# Antibody Fv design against a four-helix bundle protein from Patescibacteria bacterium

Target sequence: MKYHEHYSYQIGYKLSNIIWKIVKKWDYFSQDTIGKQLVRSIDAISSNIAEGWHRYYKKDKILFFNYSRSSFYESLDFINKAINRNLITKEESQIIQNLIREFPKSMNGLIKGTKENLKK

Starting Fv, numbered sequentially along each chain: VH: QVQLVQSGAEVKKPGSSVKVSCKASGGIFSYYTFSWVRQAPGQGLEWMGGINVLLGFTNYAQKFQGRVTITADESTSTAYMELSSLRSEDTAVYYCARGHLYDDDSSEYSYYALDIWGQGTTVTVSS VL: QSALTQPASVSASPGQSITISCTGTSSDMGDDDDVSWYQQHPGKAPKLLIFDASKRPSGVSHRFSGSKSGNTASLTISGLQAEDEADYYCASYLSGAAYVFGTGTKVTVL

Here is the predicted structure of the unmutated complex.
């Protein structure tokens, strides 16, 4: 299995593309403040999975998967702020929520599987 | 009103393939997962596989890996299951069922449960 | 094959209560409450009775209740009625649109 085939990666990658399309529609002030931070944190979800997947040692893999999970929750905080500032529509929020709900269980499974199935 | 309407009964020869359709009405098709669950005569429910429509992500039970293909067509709100290399033990009723993953906050929705089921499609494999 | 273990059959008289167990591995049942229960009458499609281990969808009788402890979920039918005679299945959600089903329990009302 390749890193981009894992469910956690596909969720993160899809979120990255959705958030990019949303933030591109914002006014410059919103893009330059919360938009920059949200795009950075949402892109880190999938990129940290890619990095952790290609680390040799179990400890390093788990570290980067934890970074992915942390970036996910940071992104949720920015998304909530964007919603409260009327930067994300109801329709956009519904699509985001479908993906958000799936990520924790998938990532926790990846971390657990890494702990249990690797020797080093 | 939410419904899953499946294609009609089929009689197949061993070694052939069958493709069953499941048309969803009501709701937004990409908000759901769809599972295929079969039931041989006098037997229990057996999960075959499922698809997350928004991601196009499929998952298959190990028993069916390599023989089953699950797809979804958003333009027609239809999920499909194709089972190849049919054997007599594949004679069963094939159900599609909808999984709800959307969190509509403050509500007690059927998250991670198969809340709507199709009527079933009987597939008979005989020579 | 990985299936959740249920008793093959349970019977009781009208008005009594029954409990159906559903046991899996820690991988299949885990720490999450992602267990659902389904009722199936002969010749009919399954119907959702319980989700999130203990919650009832709208329109499902209060006579049906669910719980989960460790790797075992339970469905209780109180005040048993003739229409409760059916097959009952548990299922657990495993992420990625994947489920594992129980072996099924035939409930007979005497």
């Amino acid at each position: 299995m390749k890193y981009h085939e894992h469910y956690s990666y596909q969720i993160g990658y899809k979120l990255s593309n959705i958030i990019w399309k949303i933030v591109k529609k914002w006014d410059y002030f919103s893009q330059d403040t919360i938009g920059k931070q949200l795009v950075r944190s949402i892109d880190a979800i999938s990129s940290n999975i890619a990095e952790g997947w290609h680390r040799y040692y179990k400890k390093d893999k788990i570290l980067f998967f934890n970074y992915s999970r942390s970036s996910f929750y940071e992104s949720l905080d920015f998304i909530n702020k964007a919603i409260n500032r009327n930067l994300i529509t109801k329709e956009e929020s519904q699509i985001i929520q479908n993906l958000i709900r799936e990520f924790p269980k998938s990532m926790n499974g990846l971390i657990k599987g890494t702990k249990e199935n690797l020797k080093k | 009103q939410v419904q899953l309407v499946q294609s009609g009964a089929e009689v197949k020869k061993p070694g052939s393939s069958v493709k069953v359709s499941c048309k969803a009405s009501g709701g937004i098709f990409s908000y759901y997962t769809f599972s295929w669950v079969r039931q041989a005569p006098g037997q229990g429910l057996e999960w075959m596989g499922g698809i997350n429509v928004l991601l196009g992500f499929t998952n298959y039970a190990q028993k069916f890996q390599g023989r089953v293909t699950i797809t979804a067509d958003e333009s027609t709100s239809t999920a499909y299951m194709e089972l190849s290399s049919l054997r007599s033990e594949d004679t069963a009723v094939y159900y599609c069922a909808r999984g709800h993953l959307y969190d509509d906050d403050s509500s007690e929705y059927s998250y991670y449960a198969l809340d709507i089921w199709g009527q079933g499609t009987t597939v008979t494999v005989s020579s | 094959q990985s299936a959740l273990t249920q008793p093959a059959s349970v019977s009781a008289s009208p008005g009594q209560s029954i409990t159906i167990s559903c046991t899996g591995t820690s991988s299949d049942m885990g720490d999450d409450d992602d267990v659902s229960w389904y009722q199936q009458h002969p010749g009919k499609a399954p119907k959702l009775l319980i989700f999130d281990a203990s919650k009832r969808p709208s329109g499902v009788s209060h006579r049906f209740s669910g719980s989960k402890s460790g790797n075992t979920a339970s469905l209780t039918i109180s005040g048993l009625q003739a229409e409760d005679e059916a097959d009952y299945y548990c299922a657990s959600y495993l992420s990625g649109a994947a489920y594992v089903f129980g072996t099924g329990t035939k409930v007979t009302v005497l």

All structures and effects on binding described here were computed, not measured.

## CDR-H1 and CDR-H2

Heavy-chain Y31F was predicted to bind worse than the starting design. The tyrosine had packed against target Q94 and I95 and hydrogen-bonded to Q94. Phenylalanine kept the packing but lost the bond, suggesting that the hydroxyl was useful beside this polar side chain.

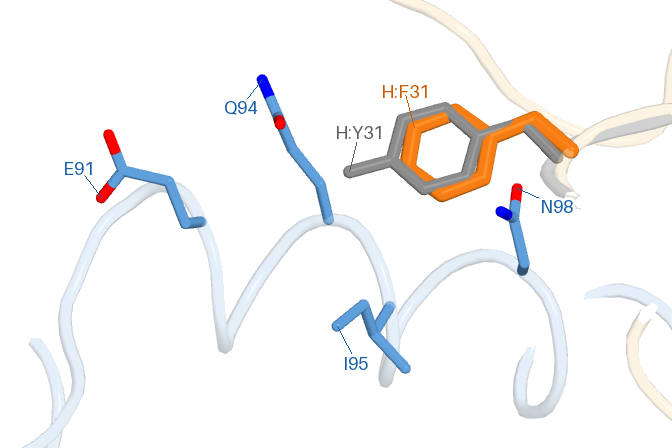
Heavy-chain Y31F near target E91, Q94, I95 and N98, with the old side chain gray, the new one orange and target residues blue. Each close-up shows one of several predicted models, with close polar atoms joined by dashes; only those that persist from model to model count as bonds in the text.

With heavy-chain F57Y, predicted binding was about the same. Both rings lay against target Y7 and Q10, and the added hydroxyl found no partner on the target. The starting design remained the running best.

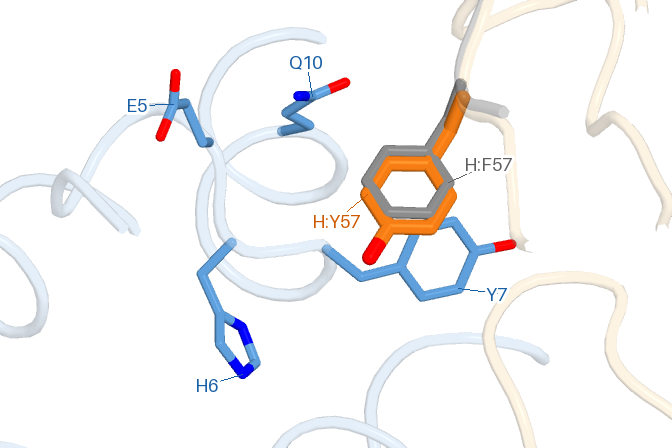
Heavy-chain F57Y beside target E5, H6, Y7 and Q10.

## The light chain at target K105

Light-chain D32V, in CDR-L1, made predicted binding far weaker. The aspartate had formed a salt bridge with target K105, whereas valine only grazed the lysine. Losing that charge pairing was the likely cost.

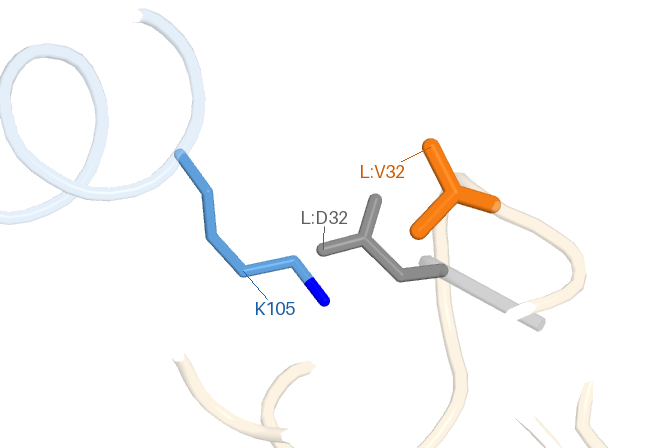
Light-chain D32V and target K105.

The candidate with light-chain Y93N, in CDR-L3, was predicted to bind far worse. The tyrosine had hydrogen-bonded to target E102 and packed against E102 and K105. The variant could not be placed reliably, so its contacts were unknown, but asparagine was plausibly too short to replace the ring and its hydroxyl.

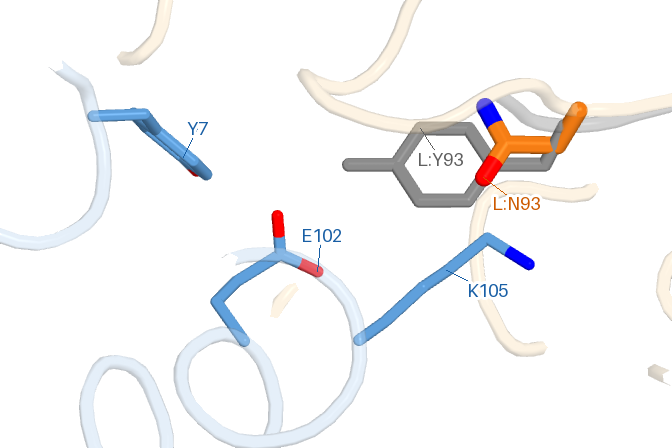
Light-chain Y93N, laid onto the earlier design's pose, with target Y7, E102 and K105.

## CDR-H3 near target K90

Heavy-chain D104Y gave stronger predicted binding and became the running best. The aspartate had made no consistent contact with the target. Tyrosine packed against target K90, and its backbone hydrogen-bonded to target Q94. Heavy-chain Y102 also gained a backbone hydrogen bond to Q94, and heavy-chain D105 a salt bridge with K90. An aromatic ring can lie along a lysine's hydrocarbon stem, and here it may have settled the loop against the helix.

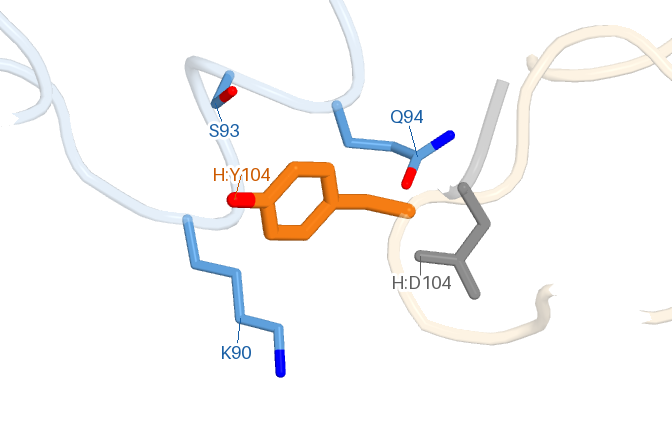
Heavy-chain D104Y with target K90, S93 and Q94.

## The CDR-H2 patch and CDR-L1

Predicted binding was far weaker with heavy-chain L55E than with the running best. The leucine had nestled among target Y7, I11, K14 and L99. The variant had no dependable pose, but a carboxylate would probably be poorly accommodated in this largely nonpolar patch, even with K14 nearby.

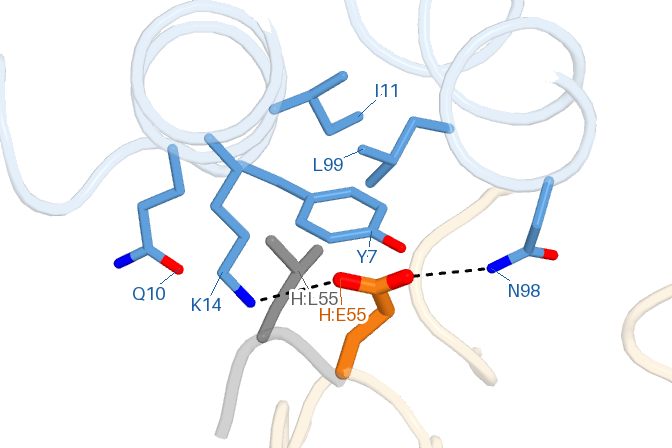
Heavy-chain L55E among target Y7, Q10, I11, K14, N98 and L99.

Light-chain D34H was predicted to bind worse. A salt bridge to target K105 gave way to a glancing contact, as expected for a mostly neutral histidine. Together with light-chain D32V, this suggested that the lysine favored having both aspartates nearby.

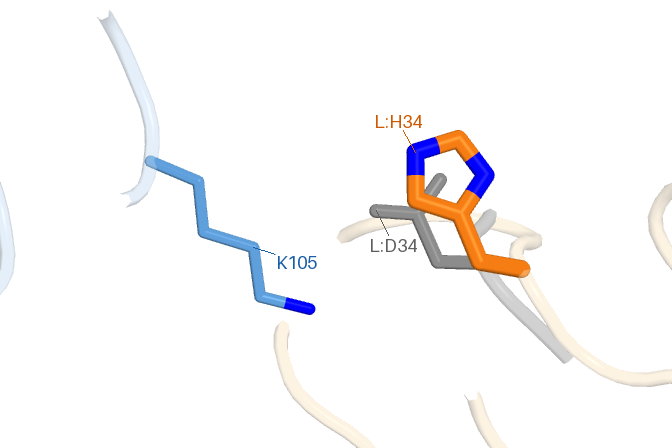
Light-chain D34H and target K105.

For heavy-chain L55V, predicted binding was weaker. Valine packed against target Y7 and Q10 but no longer reached I11, K14 or L99. Neighboring heavy-chain L54 gained a backbone hydrogen bond to K14, which apparently did not compensate. The two changes at position 55 implied a need for both nonpolar character and leucine's reach.

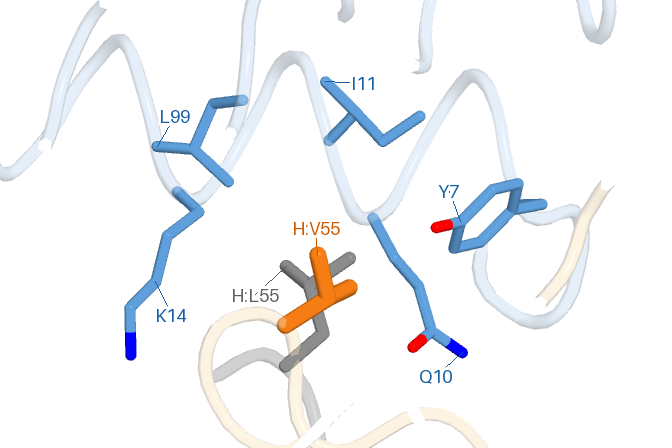
Heavy-chain L55V among target Y7, Q10, I11, K14 and L99.

## CDR-H3 and the light-chain loops along target Q94 to K112

Heavy-chain L101I, in CDR-H3, left predicted binding essentially unchanged. Leucine had packed against target N98 and made a backbone hydrogen bond to target R101, while isoleucine rested against R101 and E102. Neither set of contacts seemed to be preferred, and leucine stayed.

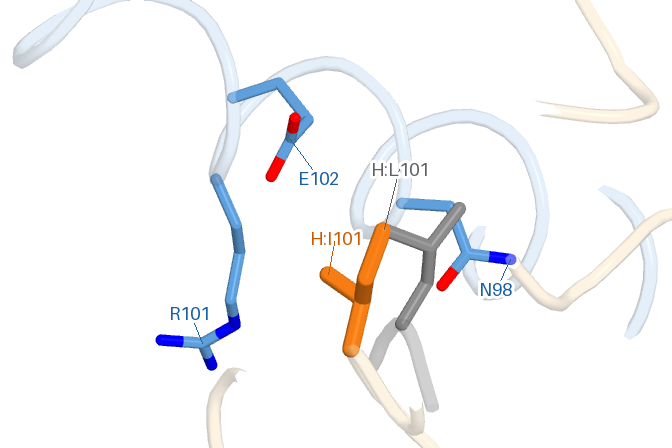
Heavy-chain L101I with target N98, R101 and E102.

Light-chain S27V, in CDR-L1, was predicted to bind about as well as the running best and was not kept. Serine had only brushed target K112, and valine made no lasting contact. The position probably lay too far out on the rim to matter much.

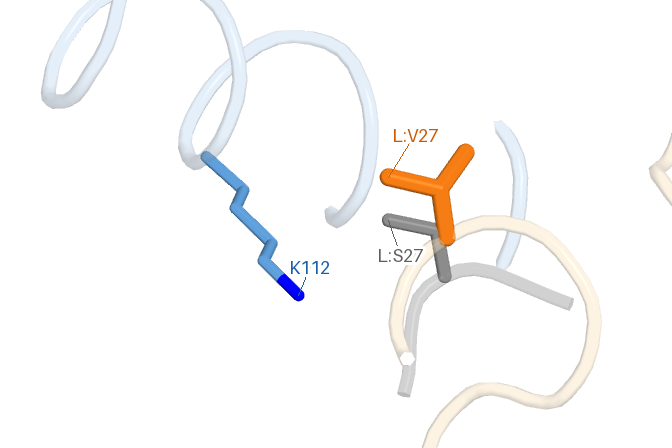
Light-chain S27V and target K112.

Heavy-chain Y102F, in CDR-H3, led to weaker predicted binding. The tyrosine had packed against target Q97 and R101, with backbone hydrogen bonds to target Q94 and N98. Phenylalanine packed against Q94 and Q97 and made neither bond. Since those bonds came from the backbone, removing the hydroxyl may have acted indirectly, by shifting how the residue sat.

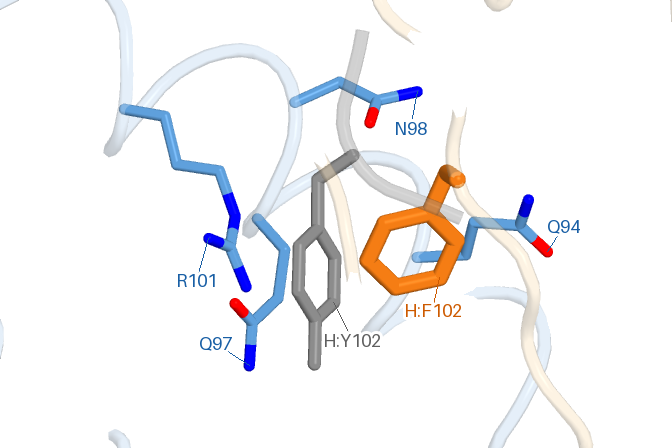
Heavy-chain Y102F with target Q94, Q97, N98 and R101.

The candidate with heavy-chain L101G was predicted to bind better and became the running best, retaining heavy-chain D104Y. Glycine gave up leucine's packing against target N98 and its backbone bond to target R101, leaving no persistent contact. Heavy-chain Y102 also lost its backbone bond to target Q94. These losses did not explain the gain. Glycine may have allowed a loop shape that neither leucine nor isoleucine could readily adopt.

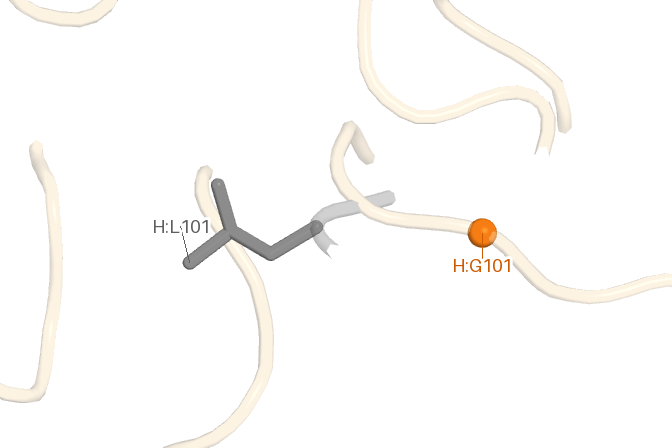
Heavy-chain L101G, with the old binder laid onto the new pose and no target residue close enough to be drawn.

Light-chain S95E, in CDR-L3, was predicted to bind far worse. Serine had packed against target K105. Glutamate kept that contact and added packing and a hydrogen bond with target S106, so the contacts alone did not account for the result. The larger, charged side chain may have been costly to bury, or repelled by target E102.

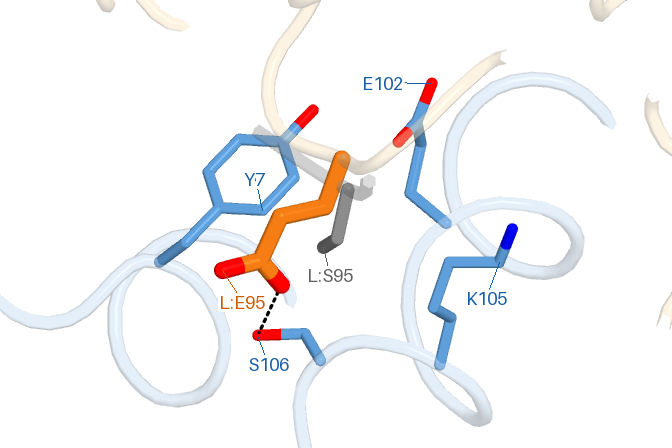
Light-chain S95E with target Y7, E102, K105 and S106.

Predicted binding was stronger with heavy-chain H100T, in CDR-H3, and this candidate became the running best. Histidine had packed against target E102 and hydrogen-bonded to it, whereas threonine made only slight contact with target R101 and E102. The contacts offered no clear reason for the improvement, though a smaller residue may have eased crowding.

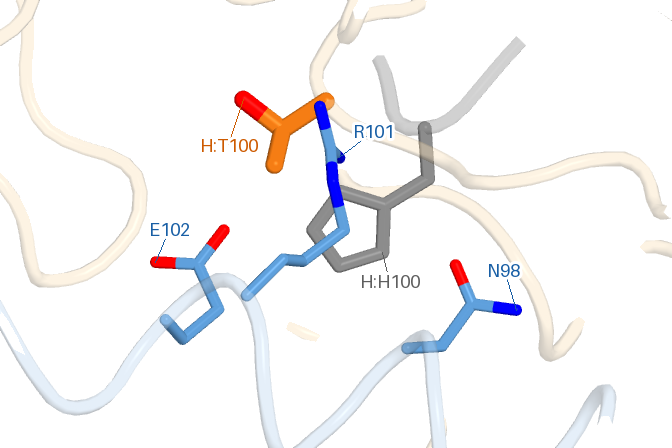
Heavy-chain H100T with target N98, R101 and E102.

## The resulting complex

The best design overall carried heavy-chain H100T, L101G and D104Y, all in CDR-H3, with the light chain unchanged. It was predicted to bind far better than the starting design, and its interface was modelled with confidence.

Final sequence: VH: QVQLVQSGAEVKKPGSSVKVSCKASGGIFSYYTFSWVRQAPGQGLEWMGGINVLLGFTNYAQKFQGRVTITADESTSTAYMELSSLRSEDTAVYYCARGTGYDYDSSEYSYYALDIWGQGTTVTVSS VL: QSALTQPASVSASPGQSITISCTGTSSDMGDDDDVSWYQQHPGKAPKLLIFDASKRPSGVSHRFSGSKSGNTASLTISGLQAEDEADYYCASYLSGAAYVFGTGTKVTVL

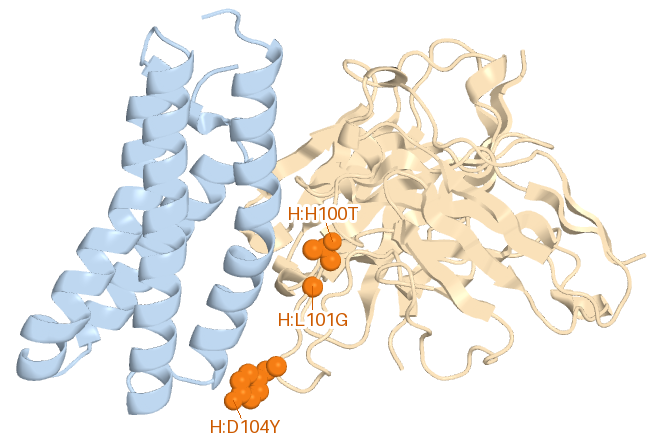
The whole final complex, with the target pale blue, the binder pale orange and side chains that differ from the start shown as orange spheres.

## What the predictions favored at this target

Around target K105, the predictions favored aspartates at light-chain 32 and 34, each forming a salt bridge, and a tyrosine at light-chain 93 to engage E102 as well. Serine was much preferred to glutamate at light-chain 95.

The patch of target Y7, I11, K14 and L99 favored leucine at heavy-chain 55, with either phenylalanine or tyrosine at heavy-chain 57 against Y7 and Q10. Heavy-chain N52 hydrogen-bonded to Y7 and heavy-chain L54 packed against I95 and L99, though neither was varied.

Along target K90 to R101, the predictions favored tyrosines at heavy-chain 31, 102 and 104. The untested heavy-chain D105 and Y112 added a salt bridge to K90 and a hydrogen bond to the R101 backbone, respectively. Heavy-chain 100 and 101 fared better as threonine and glycine, despite touching the target less.

The changes to avoid, on these predictions, were removing either aspartate beside target K105, replacing light-chain Y93 with a short side chain, shortening heavy-chain L55, placing glutamate at heavy-chain 55 or light-chain 95, and removing the hydroxyl from heavy-chain Y31 or Y102.